Nanobody mutations at the interface with a PEGA domain-containing protein

Target, a PEGA domain-containing protein: MRARHHFHIEYLGHSISATVQTGDPGAVEVLVDGKETGNVTTHEDRTVLVRTELPTEPPVPVTVRATPGPGVPRCLLLGPDETEPHVMAPRIF

Starting nanobody binder, numbered sequentially rather than by an antibody scheme: QVQLVESGGGMVQPGGSLRLSCAASGFTFSSHMMSWVRRAPGKGPEWVSTIMARSSTTYYADSVKGRFTISRDNAKNTLYLQMNSLKPEDTALYYCARHTYSMYSSRLFDYWGQGTQVTVSS

Folding the sequences together gives this model.
């Protein structure tokens, strides 16, 4: 069964969104300021990393760590060097 | 508590070299992405170079690529900028800046030093 779970965080004044689509196969889409910057196919409940960057000068690399399961999907935002994890808030829509 | 102190500036002729240093204290230096930013007379801040904490990956503004080299010594809590082939347009106050990791700030840098003056003239 396919379901979509939306996550959001603000970082350095930029909007980062992730959508986790469950199913076989599943997907994770990442948007920065409303523009798609990453898309990854998921398999089972395996955690995936979606690497992207903020449109700053210099660019600031960030990573969305998405865990589709088991259980409720969850996302973290990791800062540069995949440090400083922050929970991305679930959203309806 | 967080302190960043730049040094190594001075007056140099075009084509010369300088090495800037930034002594860091009051935080875990090896865990922070660091930058050099400069402010020329009558201009706003201009990003110069960045070095990552763990990977030590480096980034440069186009205006300094091939002439400047950023480096760090995590054992000495020191950030460096080697500046070669200096030009008059490199004249500026050079700041050492620490990148923010806070989710509550829209600022790219959360702490700055006092700056060190670099003057390139005949």
């Amino acid at each position: 069964m396919r379901a979509r779970h939306h996550f959001h965080i603000e970082y350095l004044g930029h909007s980062i969104s992730a959508t986790v689509q469950t199913g076989d196969p599943g997907a994770v889409e990442v948007l920065v300021d409303g523009k798609e910057t990453g898309n990854v196919t998921t398999h089972e409940d395996r955690t995936v990393l979606v690497r992207t960057e903020l449109p700053t000068e210099p660019p600031v690399p960030v990573t969305v760590r998405a865990t589709p399961g088991p259980g409720v999907p969850r996302c973290l935002l990791l800062g540069p060097d995949e440090t400083e994890p922050h929970v991305m808030a679930p959203r309806i829509f | 508590q967080v302190q960043l102190v730049e040094s190594g500036g001075g007056m140099v002729q075009p084509g010369g070299s300088l090495r800037l240093s930034c002594a860091a204290s009051g935080f875990t230096f090896s865990s922070h992405m660091m930058s050099w930013v400069r402010r020329a007379p009558g201009k706003g801040p201009e990003w110069v170079s960045t070095i990552m904490a763990r990977s030590s990956t480096t980034y440069y503004a186009d205006s300094v690529k091939g002439r400047f080299t950023i480096s760090r010594d995590n054992a000495k809590n020191t950030l460096y900028l080697q500046m070669n082939s200096l030009k008059p347009e490199d004249t500026a106050l050079y700041y050492c800046a620490r990148h923010t990791y806070s989710m509550y700030s829209s600022r790219l840098f959360d702490y700055w030093g006092q700056g060190t003056q670099v003057t390139v003239s005949s």

All structures and outcomes here are computed, not measured, with each change judged by how favorable its predicted interface looks.

Step 1. What does p.Ala53Gly/p.Tyr101Arg/p.Met103Ile, in the binder's CDR2 and CDR3 loops, do to the starting design? Result: Predicted binding is improved, and this variant becomes the parent sequence for the next step. Gly53 keeps alanine's backbone hydrogen bond to target Asp81. Arg101 gives up tyrosine's packing against target Pro80 and Glu84 and only grazes Glu82. Ile103 loses target Ile9, keeps Tyr11 and His86, and adds a backbone-to-backbone hydrogen bond with Leu12, while binder Met33 gains contact with target Pro61. The new contacts may outweigh the lost ones, but no single mutation can be credited.

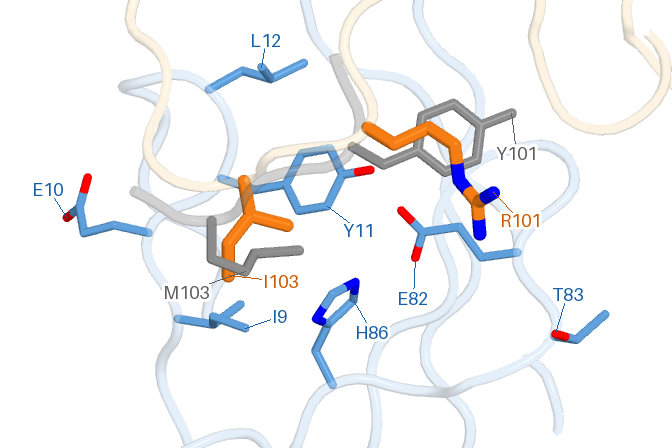
Mutations p.Tyr101Arg/p.Met103Ile, with old side chains in gray, new ones in orange, and target residues including Tyr11, Leu12 and Glu82 in blue. Only one of the repeated predictions is pictured each time, with dashes for its possible hydrogen bonds; the text counts only contacts that most of the models share.

Step 2. How does p.Arg101Asn/p.Tyr104Arg in CDR3 compare with the parent sequence? Result: The variant is expected to be a stronger binder, and both mutations are carried forward. The shorter, neutral Asn101 rests against target Glu84, whereas arginine only brushes Glu82. Neither tyrosine nor arginine at binder position 104 touches the target consistently, so contacts do not explain any contribution from that site.

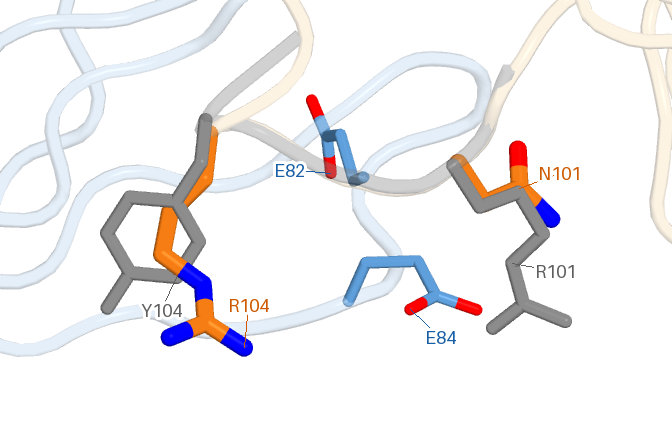
Mutations p.Arg101Asn/p.Tyr104Arg with target Glu82 and Glu84.

Step 3. What follows from p.Met52Ser/p.Ser55Gly in CDR2? Result: Predicted binding is greatly reduced. In the parent sequence, Met52 lies against target Pro61, Pro80 and Asp81, and Ser55 hydrogen-bonds to that aspartate. The variant cannot be placed reliably on the target, plausibly because it removes both a hydrophobic cover for the proline rings and a hydroxyl suited to aspartate.

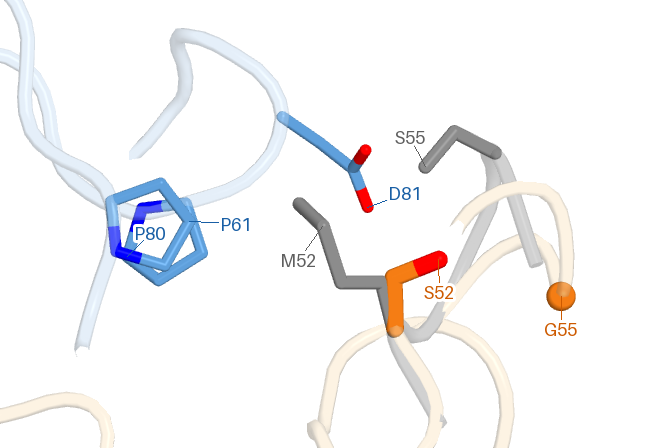
Mutations p.Met52Ser/p.Ser55Gly overlaid on the parent's pose, with target Pro61, Pro80 and Asp81.

Step 4. What is the effect of p.Ile103Trp/p.Ser105Pro in CDR3? Result: The pair is expected to reduce affinity sharply. The parent's Ile103 sits against target Ile9, Tyr11 and His86 in this comparison, and Ser105 skims target Leu12 and Gly13. The variant's binding geometry is uncertain. Tryptophan may be too bulky here, or proline may distort the loop.

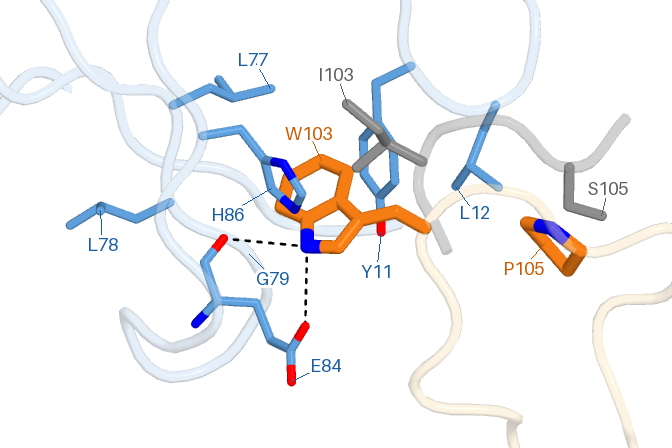
Mutations p.Ile103Trp/p.Ser105Pro with target residues including Tyr11, Leu12 and His86.

Step 5. How does the binder fare with p.His99Trp/p.Thr100Ser/p.Asn101His in CDR3? Result: It is expected to be a much weaker binder. Beforehand, His99, Thr100 and Asn101 meet target Pro58, Leu12 (lightly) and Glu84, respectively. No dependable arrangement emerges afterwards, so crowding of target Pro58 by the larger tryptophan is only a possible cause.

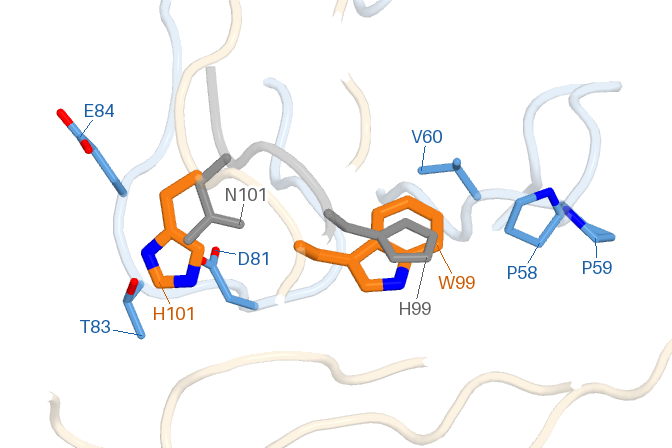
Mutations p.His99Trp/p.Asn101His with target residues including Pro58 and Glu84.

Step 6. What happens with p.Gly53His/p.Ser55Tyr/p.Asn101Leu, across CDR2 and CDR3? Result: Predicted binding is strongly reduced. The parent sequence presents the small Gly53 and Ser55 to target Asp81, and the polar Asn101 to target Glu84. The new contacts cannot be established, but the rings may crowd CDR2, and leucine offers an acidic neighbor no polar partner.

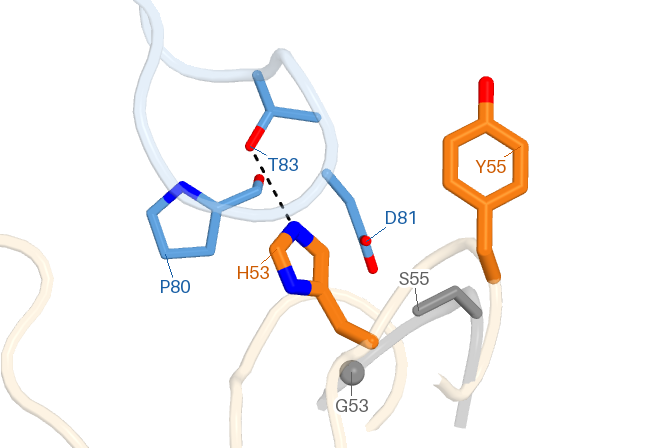
Mutations p.Gly53His/p.Ser55Tyr with target Pro80, Asp81 and Thr83.

Step 7. What does p.Ser102Asp/p.Ile103Met/p.Arg107Ser do in CDR3? Result: It is expected to enhance affinity, and the variant becomes the parent sequence. Met103, like isoleucine, contacts target Ile9, Tyr11 and His86 and bonds to the Leu12 backbone. Binder positions 102 and 107 still only brush target Leu12. The contacts therefore do not explain the gain, though methionine's flexibility or the loop's more negative charge could contribute.

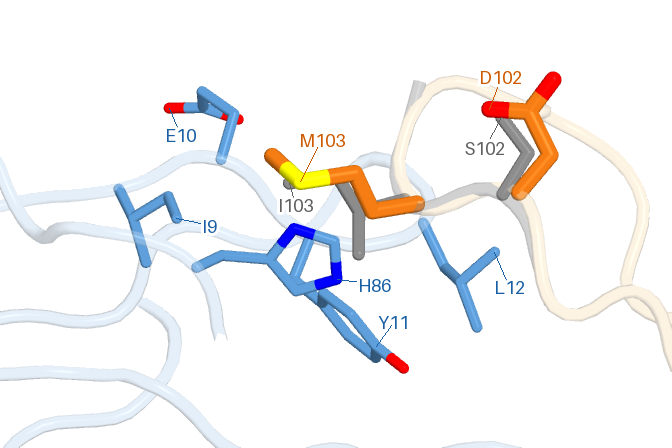
Mutations p.Ser102Asp/p.Ile103Met with target Ile9 to Leu12 and His86.

Step 8. How does p.Gly53Ala/p.Met103Ala, in CDR2 and CDR3, affect the design? Result: Predicted binding is reduced. Ala53 retains the backbone hydrogen bond to target Asp81. Ala103 keeps target Tyr11 and the Leu12 backbone bond but no longer reaches Ile9 or His86. That lost packing is the likelier cause, although the two mutations are not separated.

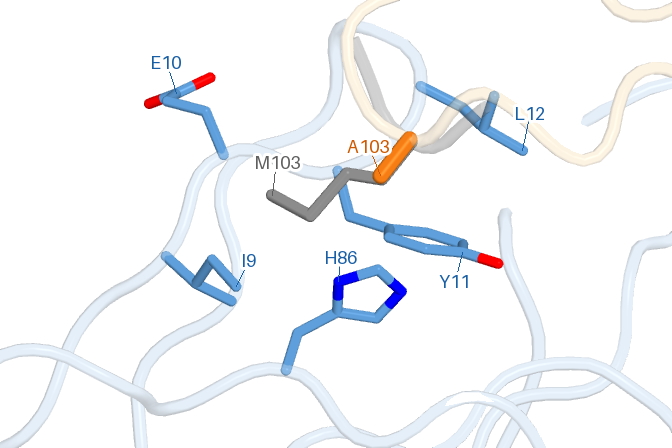
Mutation p.Met103Ala with target Ile9 to Leu12 and His86.

Step 9. What comes of p.Arg54Lys/p.Ser55Asp/p.Tyr59Pro in CDR2? Result: A far weaker binder is expected. In the parent sequence, Arg54 and Ser55 make backbone hydrogen bonds to target Asp81, and Tyr59 lies against target Pro59. The variant has no trustworthy placement. Its Asp55 may repel target Asp81, while proline removes an aromatic surface and constrains the backbone.

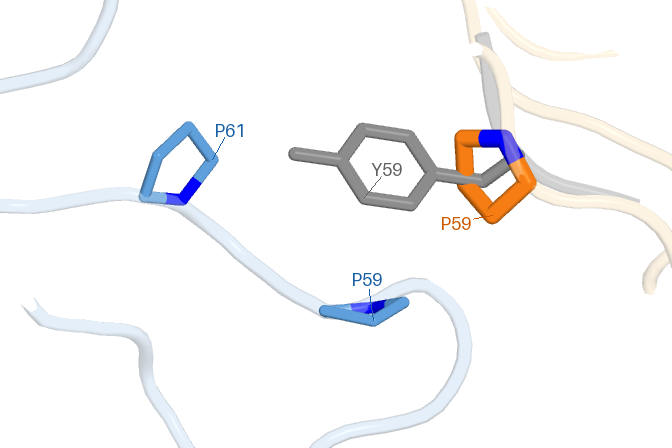
Mutation p.Tyr59Pro overlaid on the parent's pose, with target Pro59 and Pro61.

Step 10. What is the outcome of p.Arg54Leu/p.Ser55Asn/p.Thr100Asn, in CDR2 and CDR3? Result: Predicted binding is greatly reduced. Both backbone bonds to target Asp81 survive, with Leu54 adding packing and Asn55 another hydrogen bond there. However, binder position 100 shifts its light touch from target Leu12 to Tyr11, and binder Tyr59 leaves target Pro59. Extra local contacts apparently need not mean a better overall fit.

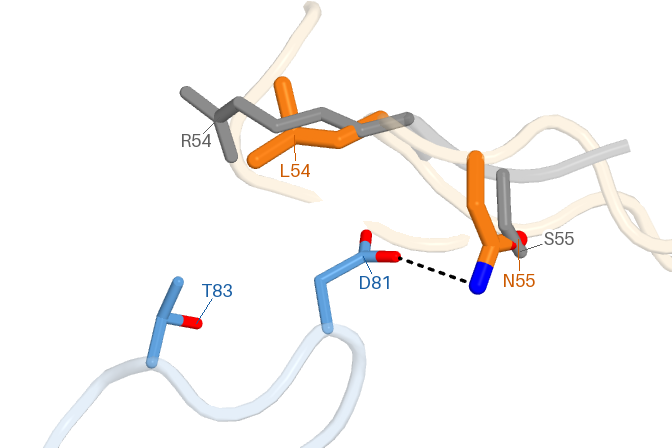
Mutations p.Arg54Leu/p.Ser55Asn with target Asp81 and Thr83.

Step 11. How does p.Met52Ser/p.Met103Ile/p.Ser107Arg, in CDR2 and CDR3, compare? Result: The combination is expected to reduce affinity severely. No reliable complex is predicted. Ile103 and Arg107 both occur in earlier parents that do settle on the target, so suspicion falls on Ser52, probably too small to replace methionine against target Pro61, Pro80 and Asp81. This agrees with step 3, though neither step isolates it.

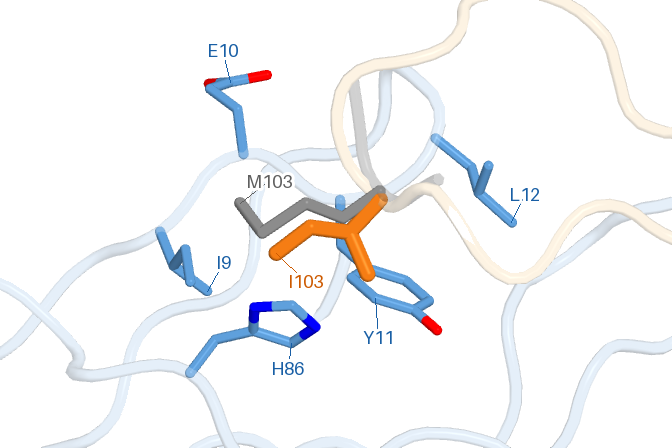
Mutation p.Met103Ile overlaid on the parent's pose, with target Ile9 to Leu12 and His86.

Step 12. What happens with p.Met103Ile/p.Arg104Tyr/p.Ser107Arg in CDR3? Result: The variant is expected to be a much weaker binder. Ile103 keeps the packing against target Ile9, Tyr11 and His86 but loses the Leu12 backbone bond, and binder Tyr59 loses target Pro59. Binder position 104 still lacks a steady contact, and 107 still grazes target Leu12. Since Ile103 makes that backbone bond in other variants, the combination may be shifting the loop.

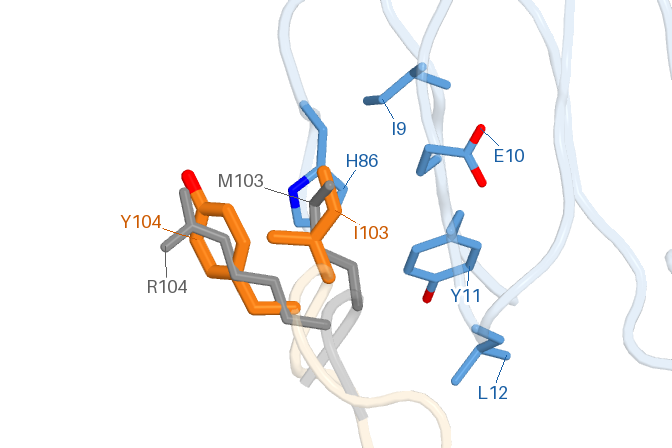
Mutations p.Met103Ile/p.Arg104Tyr with target Ile9 to Leu12 and His86.

Step 13. What does p.Thr50Tyr/p.Ser105Val/p.Phe109Gln do, across CDR2 and CDR3? Result: Predicted binding is sharply reduced. In the parent sequence, target Pro58 rests against binder Thr50 and lightly against Phe109, while Ser105 skims target Leu12 and Gly13. The variant's position is unresolved. Tyrosine may overfill the space beside the proline, though the other mutations could also matter.

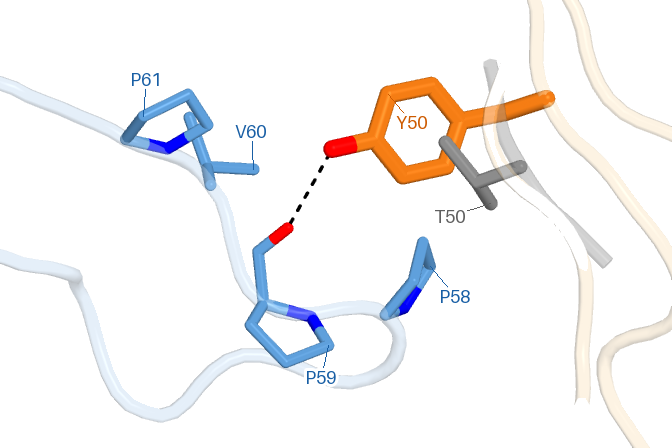
Mutation p.Thr50Tyr with target Pro58 to Pro61.

Step 14. How does the design respond to p.Ser31Asp/p.Asn101Tyr/p.Met103Ala, in CDR1 and CDR3? Result: A large reduction in affinity is expected. Binder position 31 has no steady contact either way. Tyr101 gains packing against target Pro80 and Glu84, where this parent's asparagine has none. That seems insufficient to offset Ala103 losing target Ile9 and His86, and binder Tyr59 losing target Pro59.

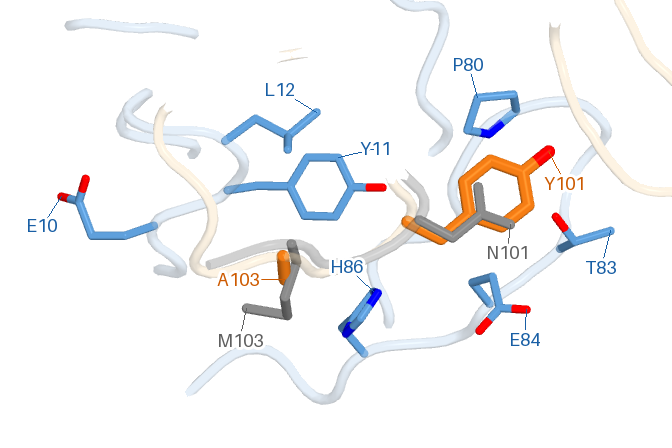
Mutations p.Asn101Tyr/p.Met103Ala with target residues including Tyr11, Pro80, Glu84 and His86.

Step 15. What is the effect of p.Met103Phe/p.Ser107Asn/p.Leu108Lys in CDR3? Result: Predicted binding is much reduced. Phe103 preserves methionine's contacts, and Asn107 brushes target Leu12 as serine does. Lys108 trades leucine's packing against target Thr56 and Val60 for Pro58, and binder Ser55 loses its backbone bond to target Asp81. A charged side chain probably suits the threonine and valine patch less well than leucine.

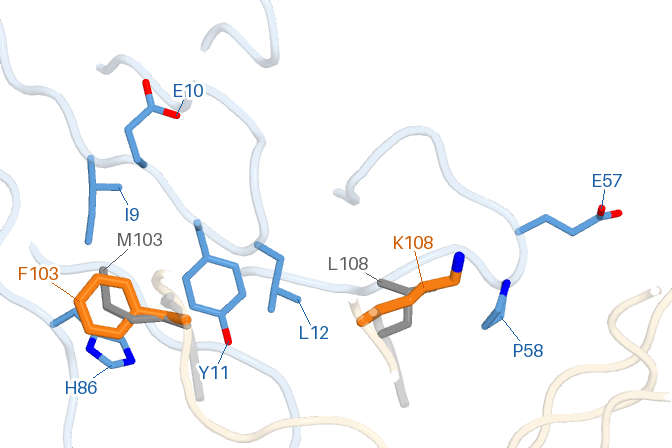
Mutations p.Met103Phe/p.Leu108Lys with target residues including Tyr11, Pro58 and His86.

Step 16. What follows from p.Ser55Thr/p.Asn101Arg/p.Met103Ile, in CDR2 and CDR3? Result: This is expected to be a weaker binder. Arg101 gains a hydrogen bond to the backbone of target Asp81, but Thr55 loses serine's backbone bond to that residue, and Ile103 loses target Ile9. Threonine and isoleucine both branch close to the backbone, which may hinder their fit in this combination.

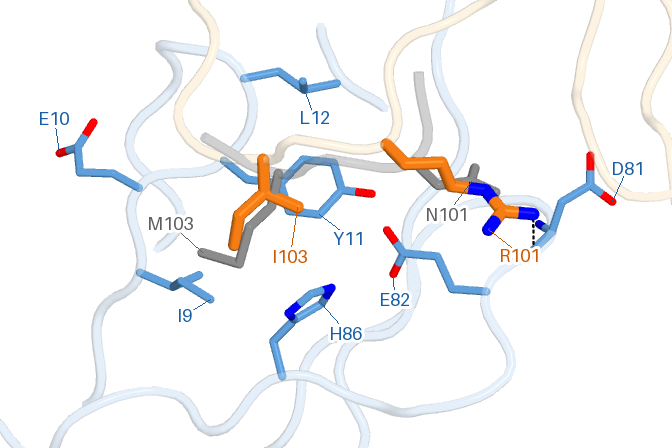
Mutations p.Asn101Arg/p.Met103Ile with target residues including Ile9, Tyr11 and Asp81.

Step 17. How does the binder fare with p.Ser105Ala/p.Ser107Asn in CDR3? Result: Predicted binding is essentially unchanged, and the parent sequence is kept. Ala105 skims target Leu12 and Gly13 just as serine does, while Asn107 gives up a faint contact with Leu12. Neither serine hydroxyl appears essential at this edge of the interface.

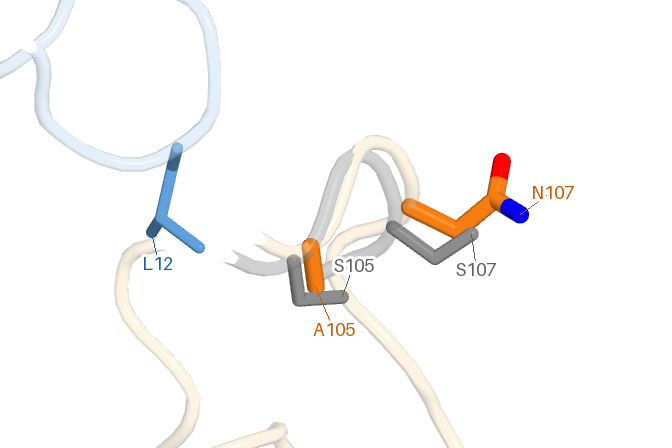
Mutations p.Ser105Ala/p.Ser107Asn with target Leu12.

Step 18. What comes of p.Met52Ile/p.Ser55Tyr/p.Ser105Phe, in CDR2 and CDR3? Result: These mutations are expected to reduce affinity greatly. The prediction yields no convincing binding mode. Branched isoleucine may not match methionine's reach across target Pro61, Pro80 and Asp81, and aromatic rings may not fit where the serines meet target Asp81, Leu12 and Gly13.

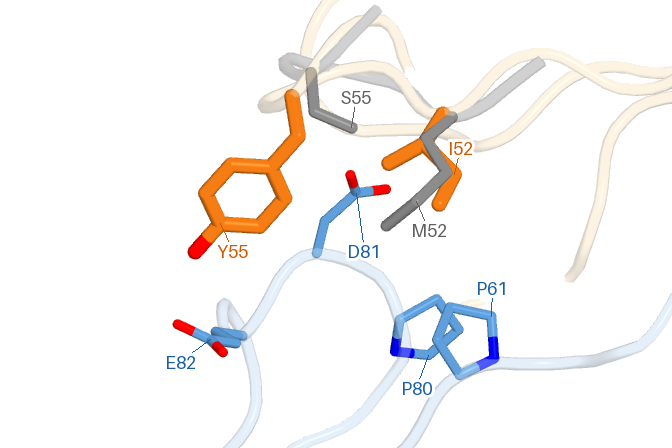
Mutations p.Met52Ile/p.Ser55Tyr with target Pro61 and Pro80 to Glu82.

Step 19. What does p.Asn101Arg/p.Asp102Ser/p.Met103Ala do in CDR3? Result: Predicted binding is strongly reduced. Arg101 again bonds to the backbone of target Asp81, while binder Ser55 loses its bond to that residue. Ser102, like aspartate, grazes target Leu12, and Ala103 again loses target Ile9 and His86. The added hydrogen bond appears not to compensate for these losses.

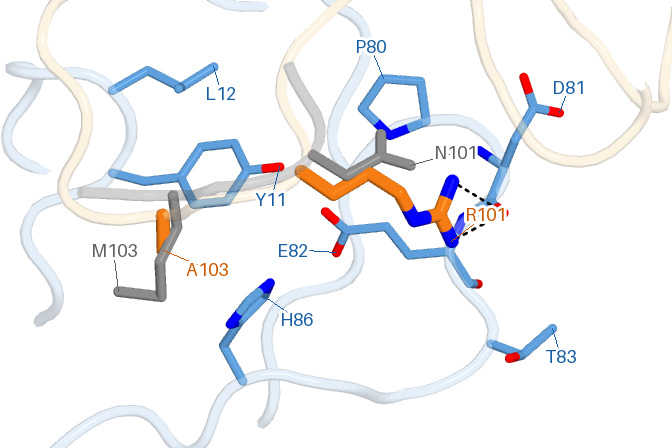
Mutations p.Asn101Arg/p.Met103Ala with target residues including Tyr11, Asp81 and His86.

The best design of the series is the parent sequence from step 7: QVQLVESGGGMVQPGGSLRLSCAASGFTFSSHMMSWVRRAPGKGPEWVSTIMGRSSTTYYADSVKGRFTISRDNAKNTLYLQMNSLKPEDTALYYCARHTNDMRSSSLFDYWGQGTQVTVSS

It differs from the start by p.Ala53Gly/p.Tyr101Asn/p.Ser102Asp/p.Tyr104Arg/p.Arg107Ser. It is expected to be a much stronger binder than the starting design, although its interface is predicted with only moderate confidence.

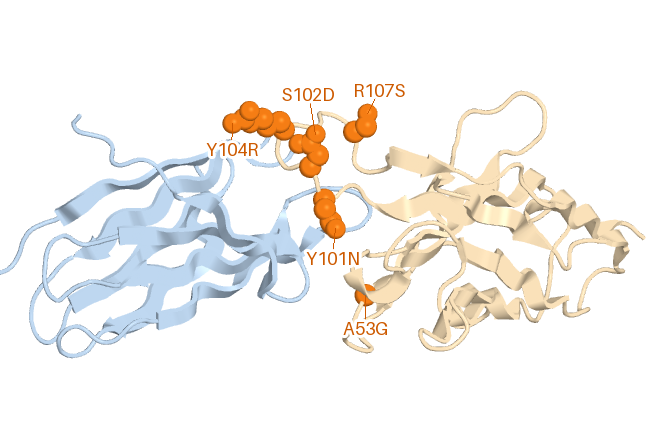
The whole final complex, with the target in pale blue, the binder in pale orange and side chains that differ from the start as orange spheres.

For this target, the predictions favor a binder that covers the proline-rich surface with mostly hydrophobic and aromatic side chains. Binder Trp47, Thr50 and His99 meet target Pro58, and binder Tyr59 meets target Pro59. Binder Met33 and Met52 cover target Pro61 and Pro80, while binder Leu108 covers target Thr56 and Val60.

They also favor backbone hydrogen bonds at two sites. Binder positions 53 to 55 hold target Asp81, and fare best with small residues at 53 and 55. Binder position 103 pairs with the backbone of target Leu12, and a long, flexible hydrophobic side chain there reaches target Ile9, Tyr11 and His86. Methionine fits that description, while isoleucine gives mixed outcomes. The binder's neighboring positions 101, 102, 104 and 107 are polar or charged in the best design, for reasons the contacts leave open.

The predictions disfavor variants that replace binder Met52 or Ser55, shrink position 103 to alanine, charge position 108, introduce proline at 59 or 105, or put larger rings at 50, 53, 99, 103 or 105. Each of these warnings comes from combined mutations, so none is established alone. Overall, the predictions favor preserving the existing packing and backbone bonds over adding a new contact at their expense.